# Binder Mutations at an AraC/XylS-Type Domain

The target was an HTH araC/xylS-type domain-containing protein from Bacteroidota.

Target sequence: MLRISTKQSAQNHIQNKVIEMARALLSTSNLSVAEIACQLGFERPQSLNRLFKKKTTISPLEYRDSFN

Starting minibinder: DDDDDDLLFWIKRRIRNLRRKKDEFKSAAKSLSGSSSSRSSLLQRIRAAILTVELAKEIARENLSPDVSRELTRELDEIKKELEKIEDEVEKK

Co-folded model of the target and the binder:
């Protein structure tokens, strides 16, 4: 049993939940990406941006713009 | 186990952040000027905080033990009640 595989699954689970919250905040509020990153526990907006693109293939701003 | 501990820690950090935000919103509501853009911006931030409370409760309920989830839900509901009170005060201005 590989410990690295198990830890990677836990990280993915938390990351999925964080991105779920980010999508809700992007679609229901006018908070900036920096404010959302702070709310979700990221030290820098670039970290949210990178994770958001990894999980959804587009940036937070691109996601928000799809609703306008 | 370890996955649940990481999620519990993350939720507890969100609770601390939400409490800090609540105090900031309370102070901002007291010093709110007659500007409608300032009032609207503050309302949006309060509502985003309320949404964050509800999402954190849902995540805890779905992923953590019932005893832990109930404890976190109690804390989150306390924060939500205070946020809704501030929201009402700002809406009246």
């Amino acid at each position: 049993m590989l410990r690295i595989s198990t830890k990677q699954s836990a990280q993915n689970h938390i990351q999925n939940k964080v991105i779920e919250m980010a999508r809700a905040l992007l679609s229901t509020s006018n908070l900036s990406v920096a404010e959302i990153a702070c709310q979700l526990g990221f030290e820098r907006p670039q970290s949210l941006n990178r994770l958001f693109k990894k999980k959804t293939t587009i940036s937070p701003l691109e996601y928000r713009d799809s609703f306008n | 186990d370890d996955d649940d501990d990481d999620l519990l820690f993350w939720i507890k950090r969100r609770i601390r952040n939400l409490r800090r935000k609540k105090d900031e919103f309370k102070s901002a509501a007291k010093s709110l000027s007659g500007s409608s853009s300032s009032r609207s911006s503050l309302l949006q931030r309060i509502r985003a905080a309320i949404l964050t409370v509800e999402l954190a409760k849902e995540i805890a309920r779905e992923n953590l033990s019932p005893d832990v989830s109930r404890e976190l839900t109690r804390e989150l509901d306390e924060i939500k009640k205070e946020l809704e009170k501030i929201e009402d005060e700002v809406e009246k201005k």

All structures and outcomes described here were computed, and none was tested by experiment.

(1) D3E + K21R lengthened an acidic and a basic side chain in the binder's first helix. Neither had identifiable partners, because the starting design could not be placed reliably on the target. The pair was predicted to be a neutral change. Both mutations conserved charge, the placement stayed uncertain, and the starting sequence remained the working design.

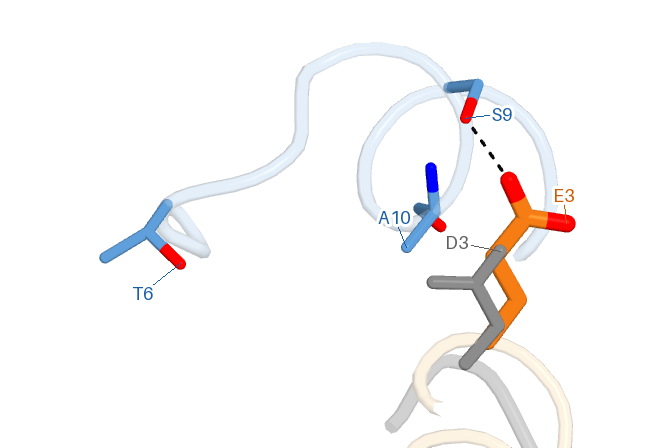
D3E near target Thr6, Ser9 and Ala10, with the old side chain gray, the new one orange and target residues blue. In every panel, a dashed line is a polar contact in that particular model; the discussion ignores those that don't recur across predictions.

(2) F25Y added a hydroxyl to a first-helix ring with no assignable contacts. It left predicted binding essentially unchanged. The new hydrogen-bonding group did not settle the binder's position and was not kept.

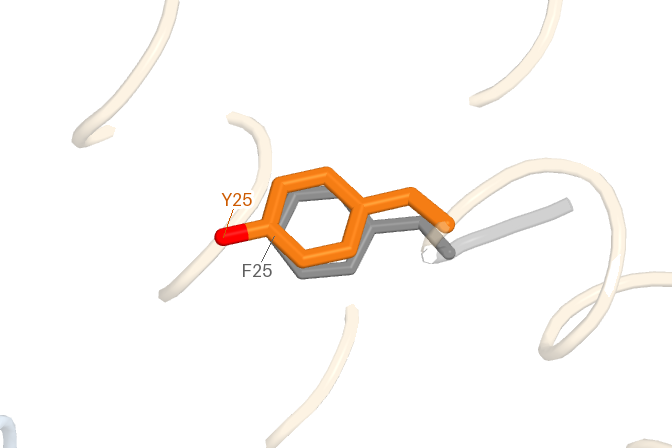
F25Y, with no target residue close enough to be drawn.

(3) I59V shortened a second-helix side chain whose partners were likewise unknown. With this mutation, the modelled binder appeared to bind about as tightly as before. There was still no dependable complex to interpret, and Ile59 stayed.

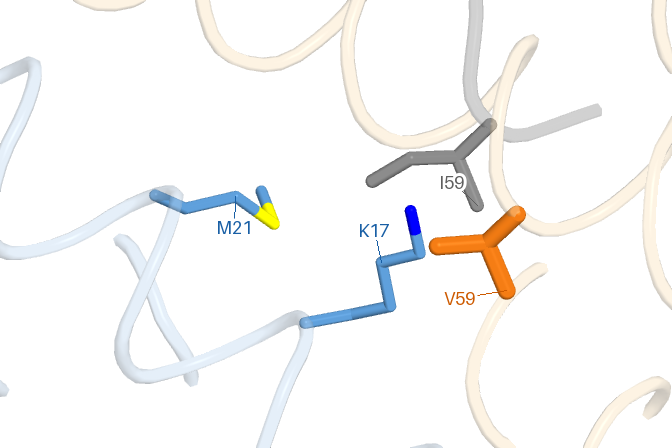
I59V near target Lys17 and Met21.

(4) K21Y + T52N put an aromatic ring in the first helix and an amide in the second, at positions without established contacts. Relative to the working design, the pair was predicted to disfavor complex formation. The binding geometry remained unresolved, and neither mutation could be blamed individually.

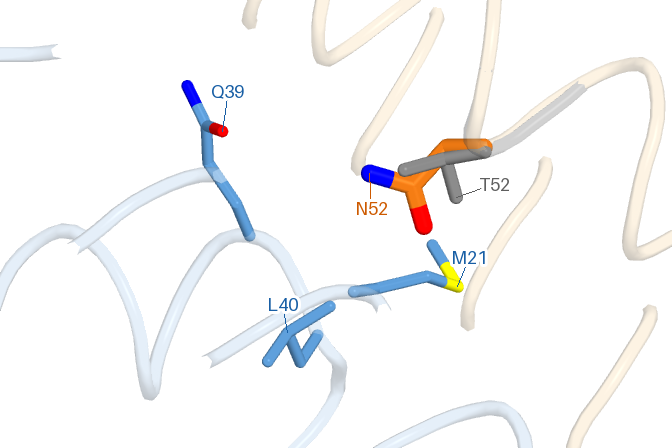
T52N near target Met21, Gln39 and Leu40, with the old binder superimposed on the new pose.

(5) L51Y + L55I replaced two leucines one turn apart in the second helix, neither yet reliably located against the target. Once these were introduced, the design became a weaker binder in the prediction. A larger, more polar ring or a β-branched side chain might have fitted poorly, but no trustworthy structure showed which.

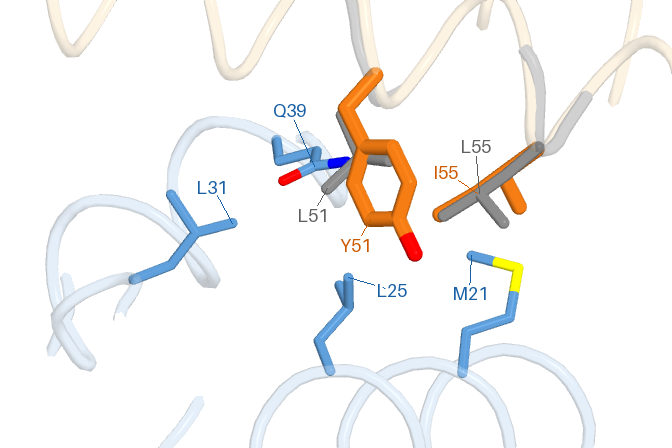
L51Y + L55I near target Met21, Leu25, Leu31 and Gln39, with the old binder superimposed on the new pose.

(6) W10L + T52L placed a leucine in each helix, replacing residues whose contacts were undetermined. The pair made predicted binding weaker and was discarded. With no settled placement, the cost of losing the indole could not be separated from that of enlarging residue 52.

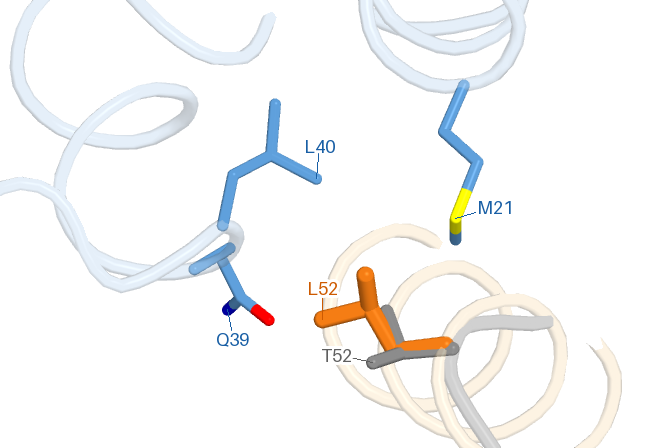
T52L near target Met21, Gln39 and Leu40, with the old binder superimposed on the new pose.

(7) T52V exchanged the hydroxyl of second-helix Thr52, which had no known partner, for a methyl group. The calculation indicated a probably better binder, and this variant became the working design. The binder now took a definable position, with Val52 grazing target Gln39 and Leu40. Valine is nearly the same shape as threonine, so the gain may have come from removing a polar group beside a largely nonpolar surface. The light contacts alone explained little.

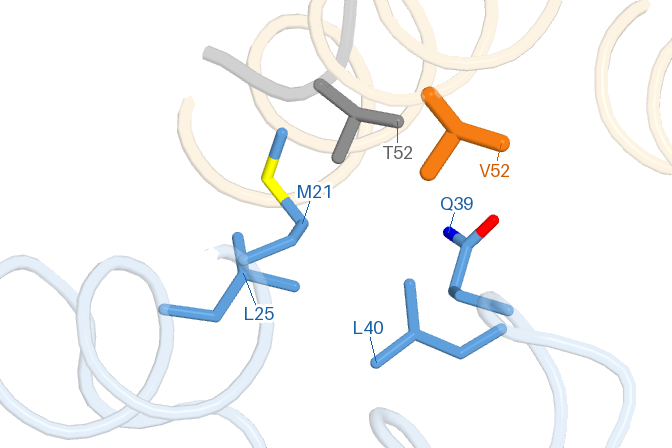
T52V near target Met21, Leu25, Gln39 and Leu40.

(8) W10T + N63F altered both helices. Binder Trp10 had hydrogen-bonded to the backbone of target Leu40, while Asn63 had only brushed target Ala10. The pair greatly weakened predicted binding, and the binder lost its defined position. Threonine could hardly match the reach or surface of an indole, although the added bulk of Phe63 might also have been responsible.

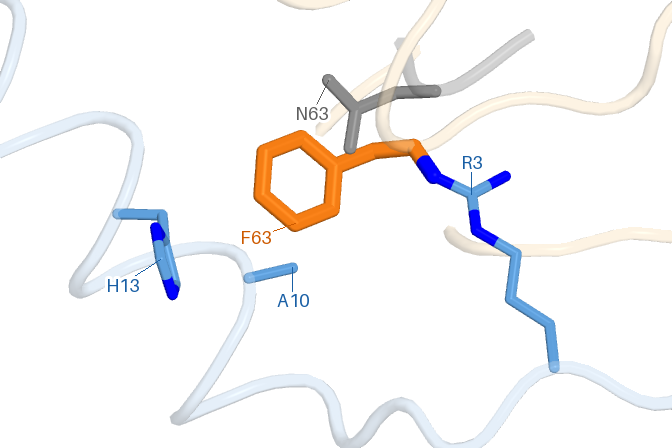
N63F near target Arg3, Ala10 and His13.

(9) L55F + E62M changed two second-helix residues. Leu55 had rested against target Lys17 and Met21, and Glu62 had formed a hydrogen bond to target His13 and a salt bridge to Lys17. With this pair, the modelled binder appeared to bind less tightly. No reliable complex survived. Methionine could not reproduce the carboxylate's interactions, and phenylalanine may have crowded the leucine's site, but the two effects were not separated.

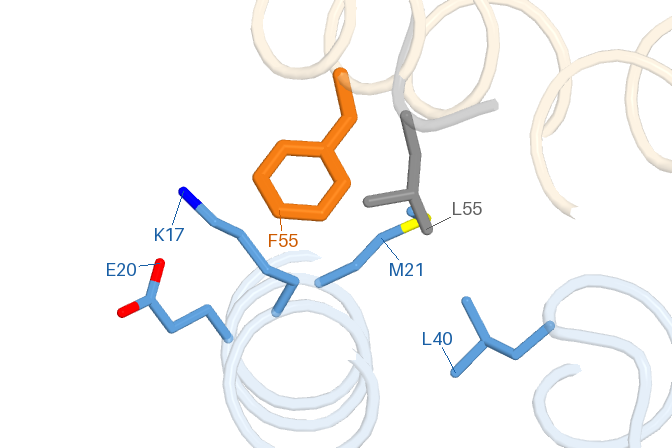
L55F near target Lys17, Glu20, Met21 and Leu40.

(10) W10F substituted a smaller aromatic ring for the tryptophan bonded to the backbone of target Leu40. Relative to the working design, it was predicted to disfavor complex formation. The placement again became uncertain. Aromatic character alone was apparently insufficient: the indole's size, its NH donor or both seemed to matter. Leucine and threonine, tested in pairs, had also lacked both.

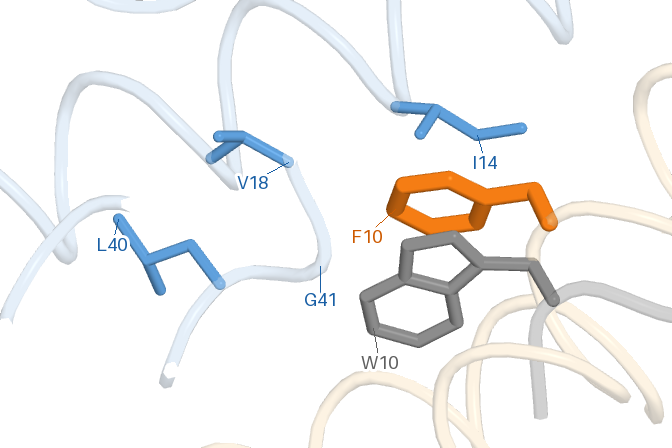
W10F near target Ile14, Val18, Leu40 and Gly41.

(11) D3M removed a charge near the binder's N-terminus, where Asp3 had lightly touched target Thr6, Lys7, Gln8 and Ala10. Once it was introduced, the design was predicted to be neither a tighter nor a weaker binder. Met3 packed against Ala10, but this small peripheral contact apparently added little, and Asp3 was retained.

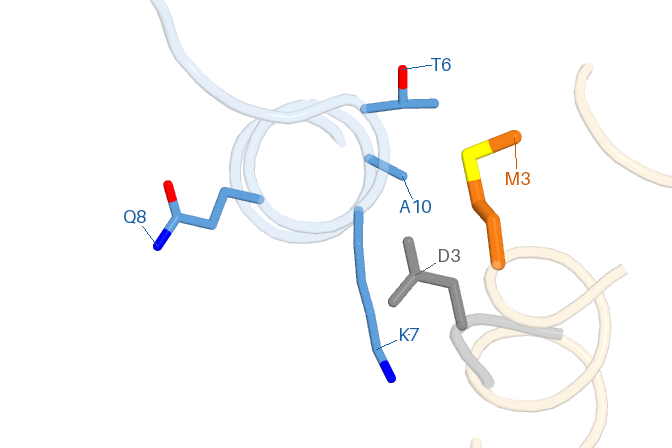
D3M near target Thr6, Lys7, Gln8 and Ala10.

(12) I59F enlarged a second-helix residue that had made only glancing contact with target Ile14 and Lys17. It made predicted binding much stronger and was carried forward. Phe59 packed against both residues, and the binder shifted. Binder Asp3 and Leu7 gained packing on target Ala10, as did Trp10 on target Ile14. Binder Arg14 gave up its hydrogen bonds to the backbone of target Cys38 and Gln39, along with its contact with Gly41. The ring probably filled space that isoleucine and valine could not, seating the binder more closely along the target's N-terminal helix.

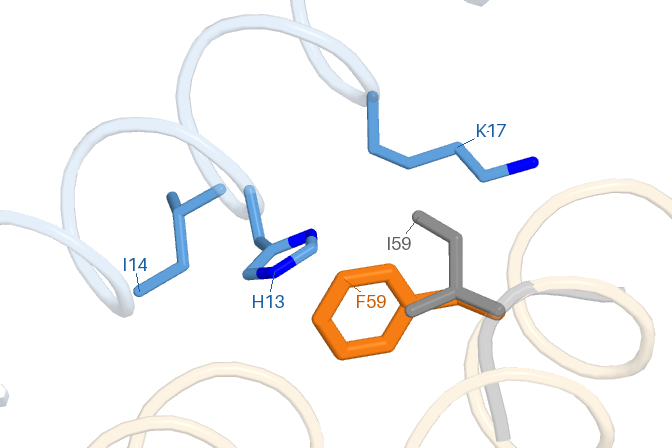
I59F near target His13, Ile14 and Lys17, with the old binder superimposed on the new pose.

(13) D3E + Q44S lengthened one side chain and shortened another. Asp3 had packed on target Thr6 and Ala10 and hydrogen-bonded to the Lys7 backbone, while second-helix Gln44 had bonded to the backbone of target loop residue Asn30. The pair was predicted to be a neutral change and was not adopted. Glu3 kept the Ala10 contact and bonded to target Ser9, whereas Ser44 only skimmed target Leu31. These outlying polar contacts may have been worth little, or their changes may have cancelled.

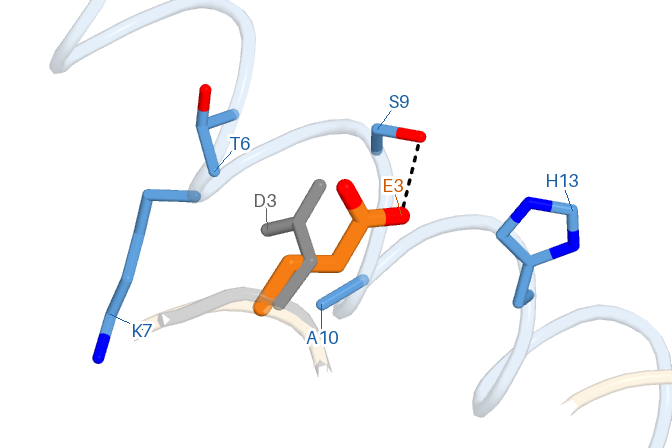
D3E near target Thr6, Lys7, Ser9, Ala10 and His13.

(14) F25Y + R45K modified Phe25, which had no persistent target contact, and second-helix Arg45, which had just reached target Leu31. The pair strengthened predicted binding and entered the working design. The Tyr25 hydroxyl bonded to target Gln39. Lys45 lay against target Glu35 and bonded through its own backbone to Gln39, while binder Lys21 gained packing on target Cys38. F25Y had been neutral alone, so either it needed a well-seated binder or R45K supplied the gain.

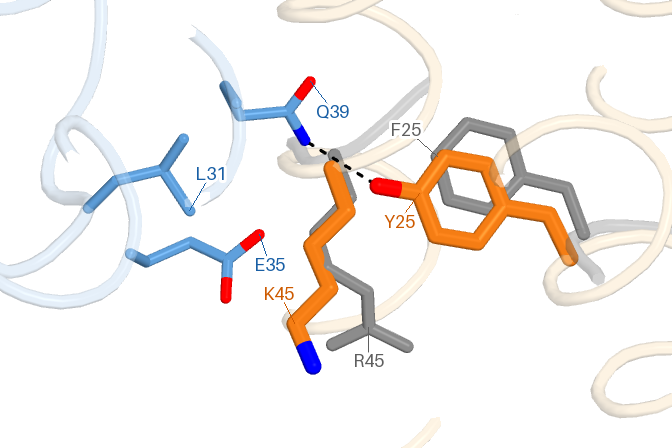
F25Y + R45K near target Leu31, Glu35 and Gln39.

(15) A48M extended a second-helix residue whose methyl group had packed on target Gln39. With this mutation, the modelled binder appeared to bind far less tightly. It could no longer be positioned with confidence. An alanine in direct contact implies a close approach between the proteins, and methionine probably had no room there.

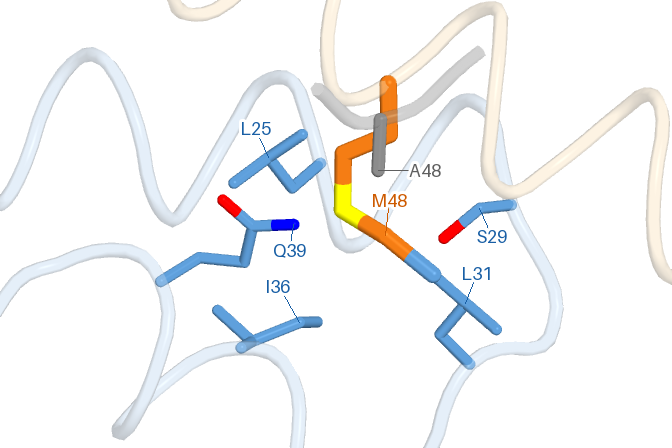
A48M near target Leu25, Ser29, Leu31, Ile36 and Gln39.

(16) F59M replaced the ring lying on target Ile14 and Lys17 with a flexible chain. Relative to the working design, it was predicted to disfavor complex formation strongly. Met59 touched the same two residues, but binder Leu7 lost its packing on target Ala10, and Trp10 lost its packing on target Ile14 and Met21. New contacts from binder Arg14 to the target's Gln39 backbone, Lys21 to Glu35 (a salt bridge) and Leu51 to Met21 did not compensate. The rigid, broad ring seemed to support the neighboring packing in a way the aliphatic side chains did not.

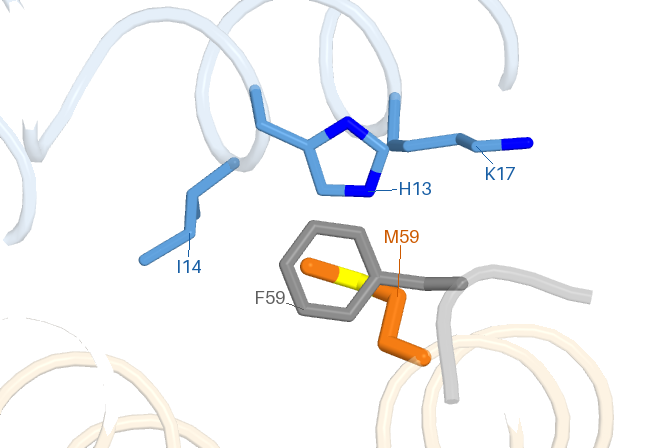
F59M near target His13, Ile14 and Lys17.

(17) D3M + K21L made two charged first-helix residues nonpolar. Asp3 had packed on target Ala10, and Lys21 on target Cys38. Once both were introduced, the design became a tighter binder in the prediction, and both were kept. Met3 spread across target Thr6, Ala10 and His13, and Leu21 lay against target Gln39. Binder Asn17 bonded to the target's Cys38 backbone, Lys45 formed a salt bridge with Glu35, and the Ala49 backbone bonded to Gln39, although Phe59 lost its packing on Ile14. Leucine may have eased a closer approach around Gln39. However, D3M had been neutral only in an earlier background, so the credit could not be assigned.

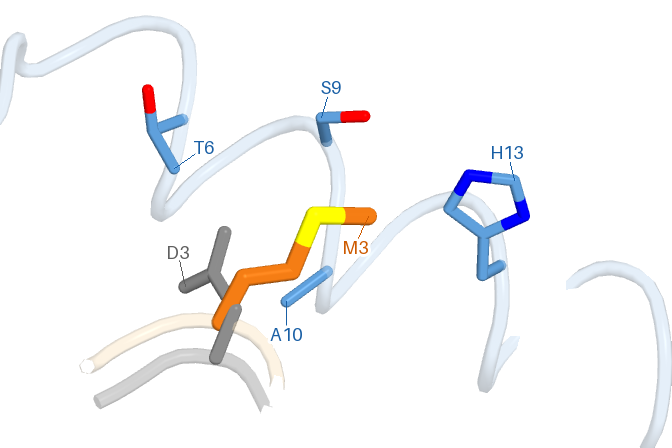
D3M near target Thr6, Ser9, Ala10 and His13.

The best design carried D3M + K21L + F25Y + R45K + T52V + I59F. It had a confidently modelled interface and was predicted to bind far better than the starting sequence.

Final minibinder: DDMDDDLLFWIKRRIRNLRRLKDEYKSAAKSLSGSSSSRSSLLQKIRAAILVVELAKEFARENLSPDVSRELTRELDEIKKELEKIEDEVEKK

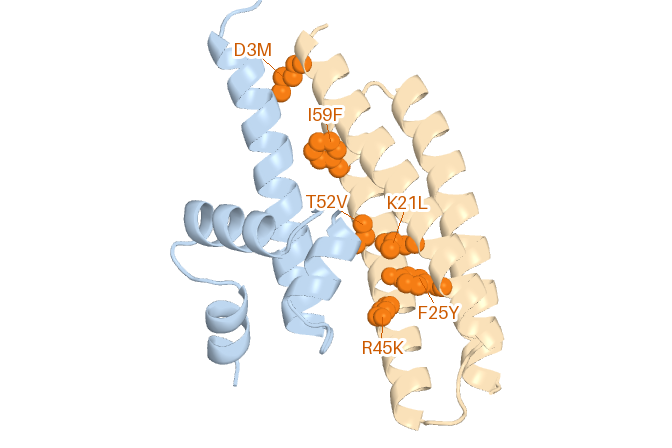
The final complex, with the target pale blue, the binder pale orange and side chains that differ from the start shown as orange spheres.

The predictions favored a nonpolar binder face along the target's N-terminal helix. Its best-supported elements were Phe59 against target His13 and Lys17, Trp10 across target Ile14, Lys17, Val18 and Met21, and the compact Val52 against target Met21 and Leu25. Binder Met3, Leu7, Leu51 and Leu55 extended this face, and Glu58 paired with target Lys17, though it also lay near the like-charged Glu20.

Around target Gln39, the predictions favored a close fit supported by hydrogen bonds. Binder Ala48 and Leu21 packed on the glutamine, while Tyr25 and the backbone at positions 45 and 49 bonded to it. Binder Lys45 paired with target Glu35, and Arg14, Asn17 and Gln44 engaged the target backbone, although these contributions were not isolated.

The predictions argued against smaller residues at binder position 10, an aliphatic side chain at 59, bulk at 48 and the original threonine at 52. Replacing Leu55 together with Leu51 or Glu62 was also unfavorable.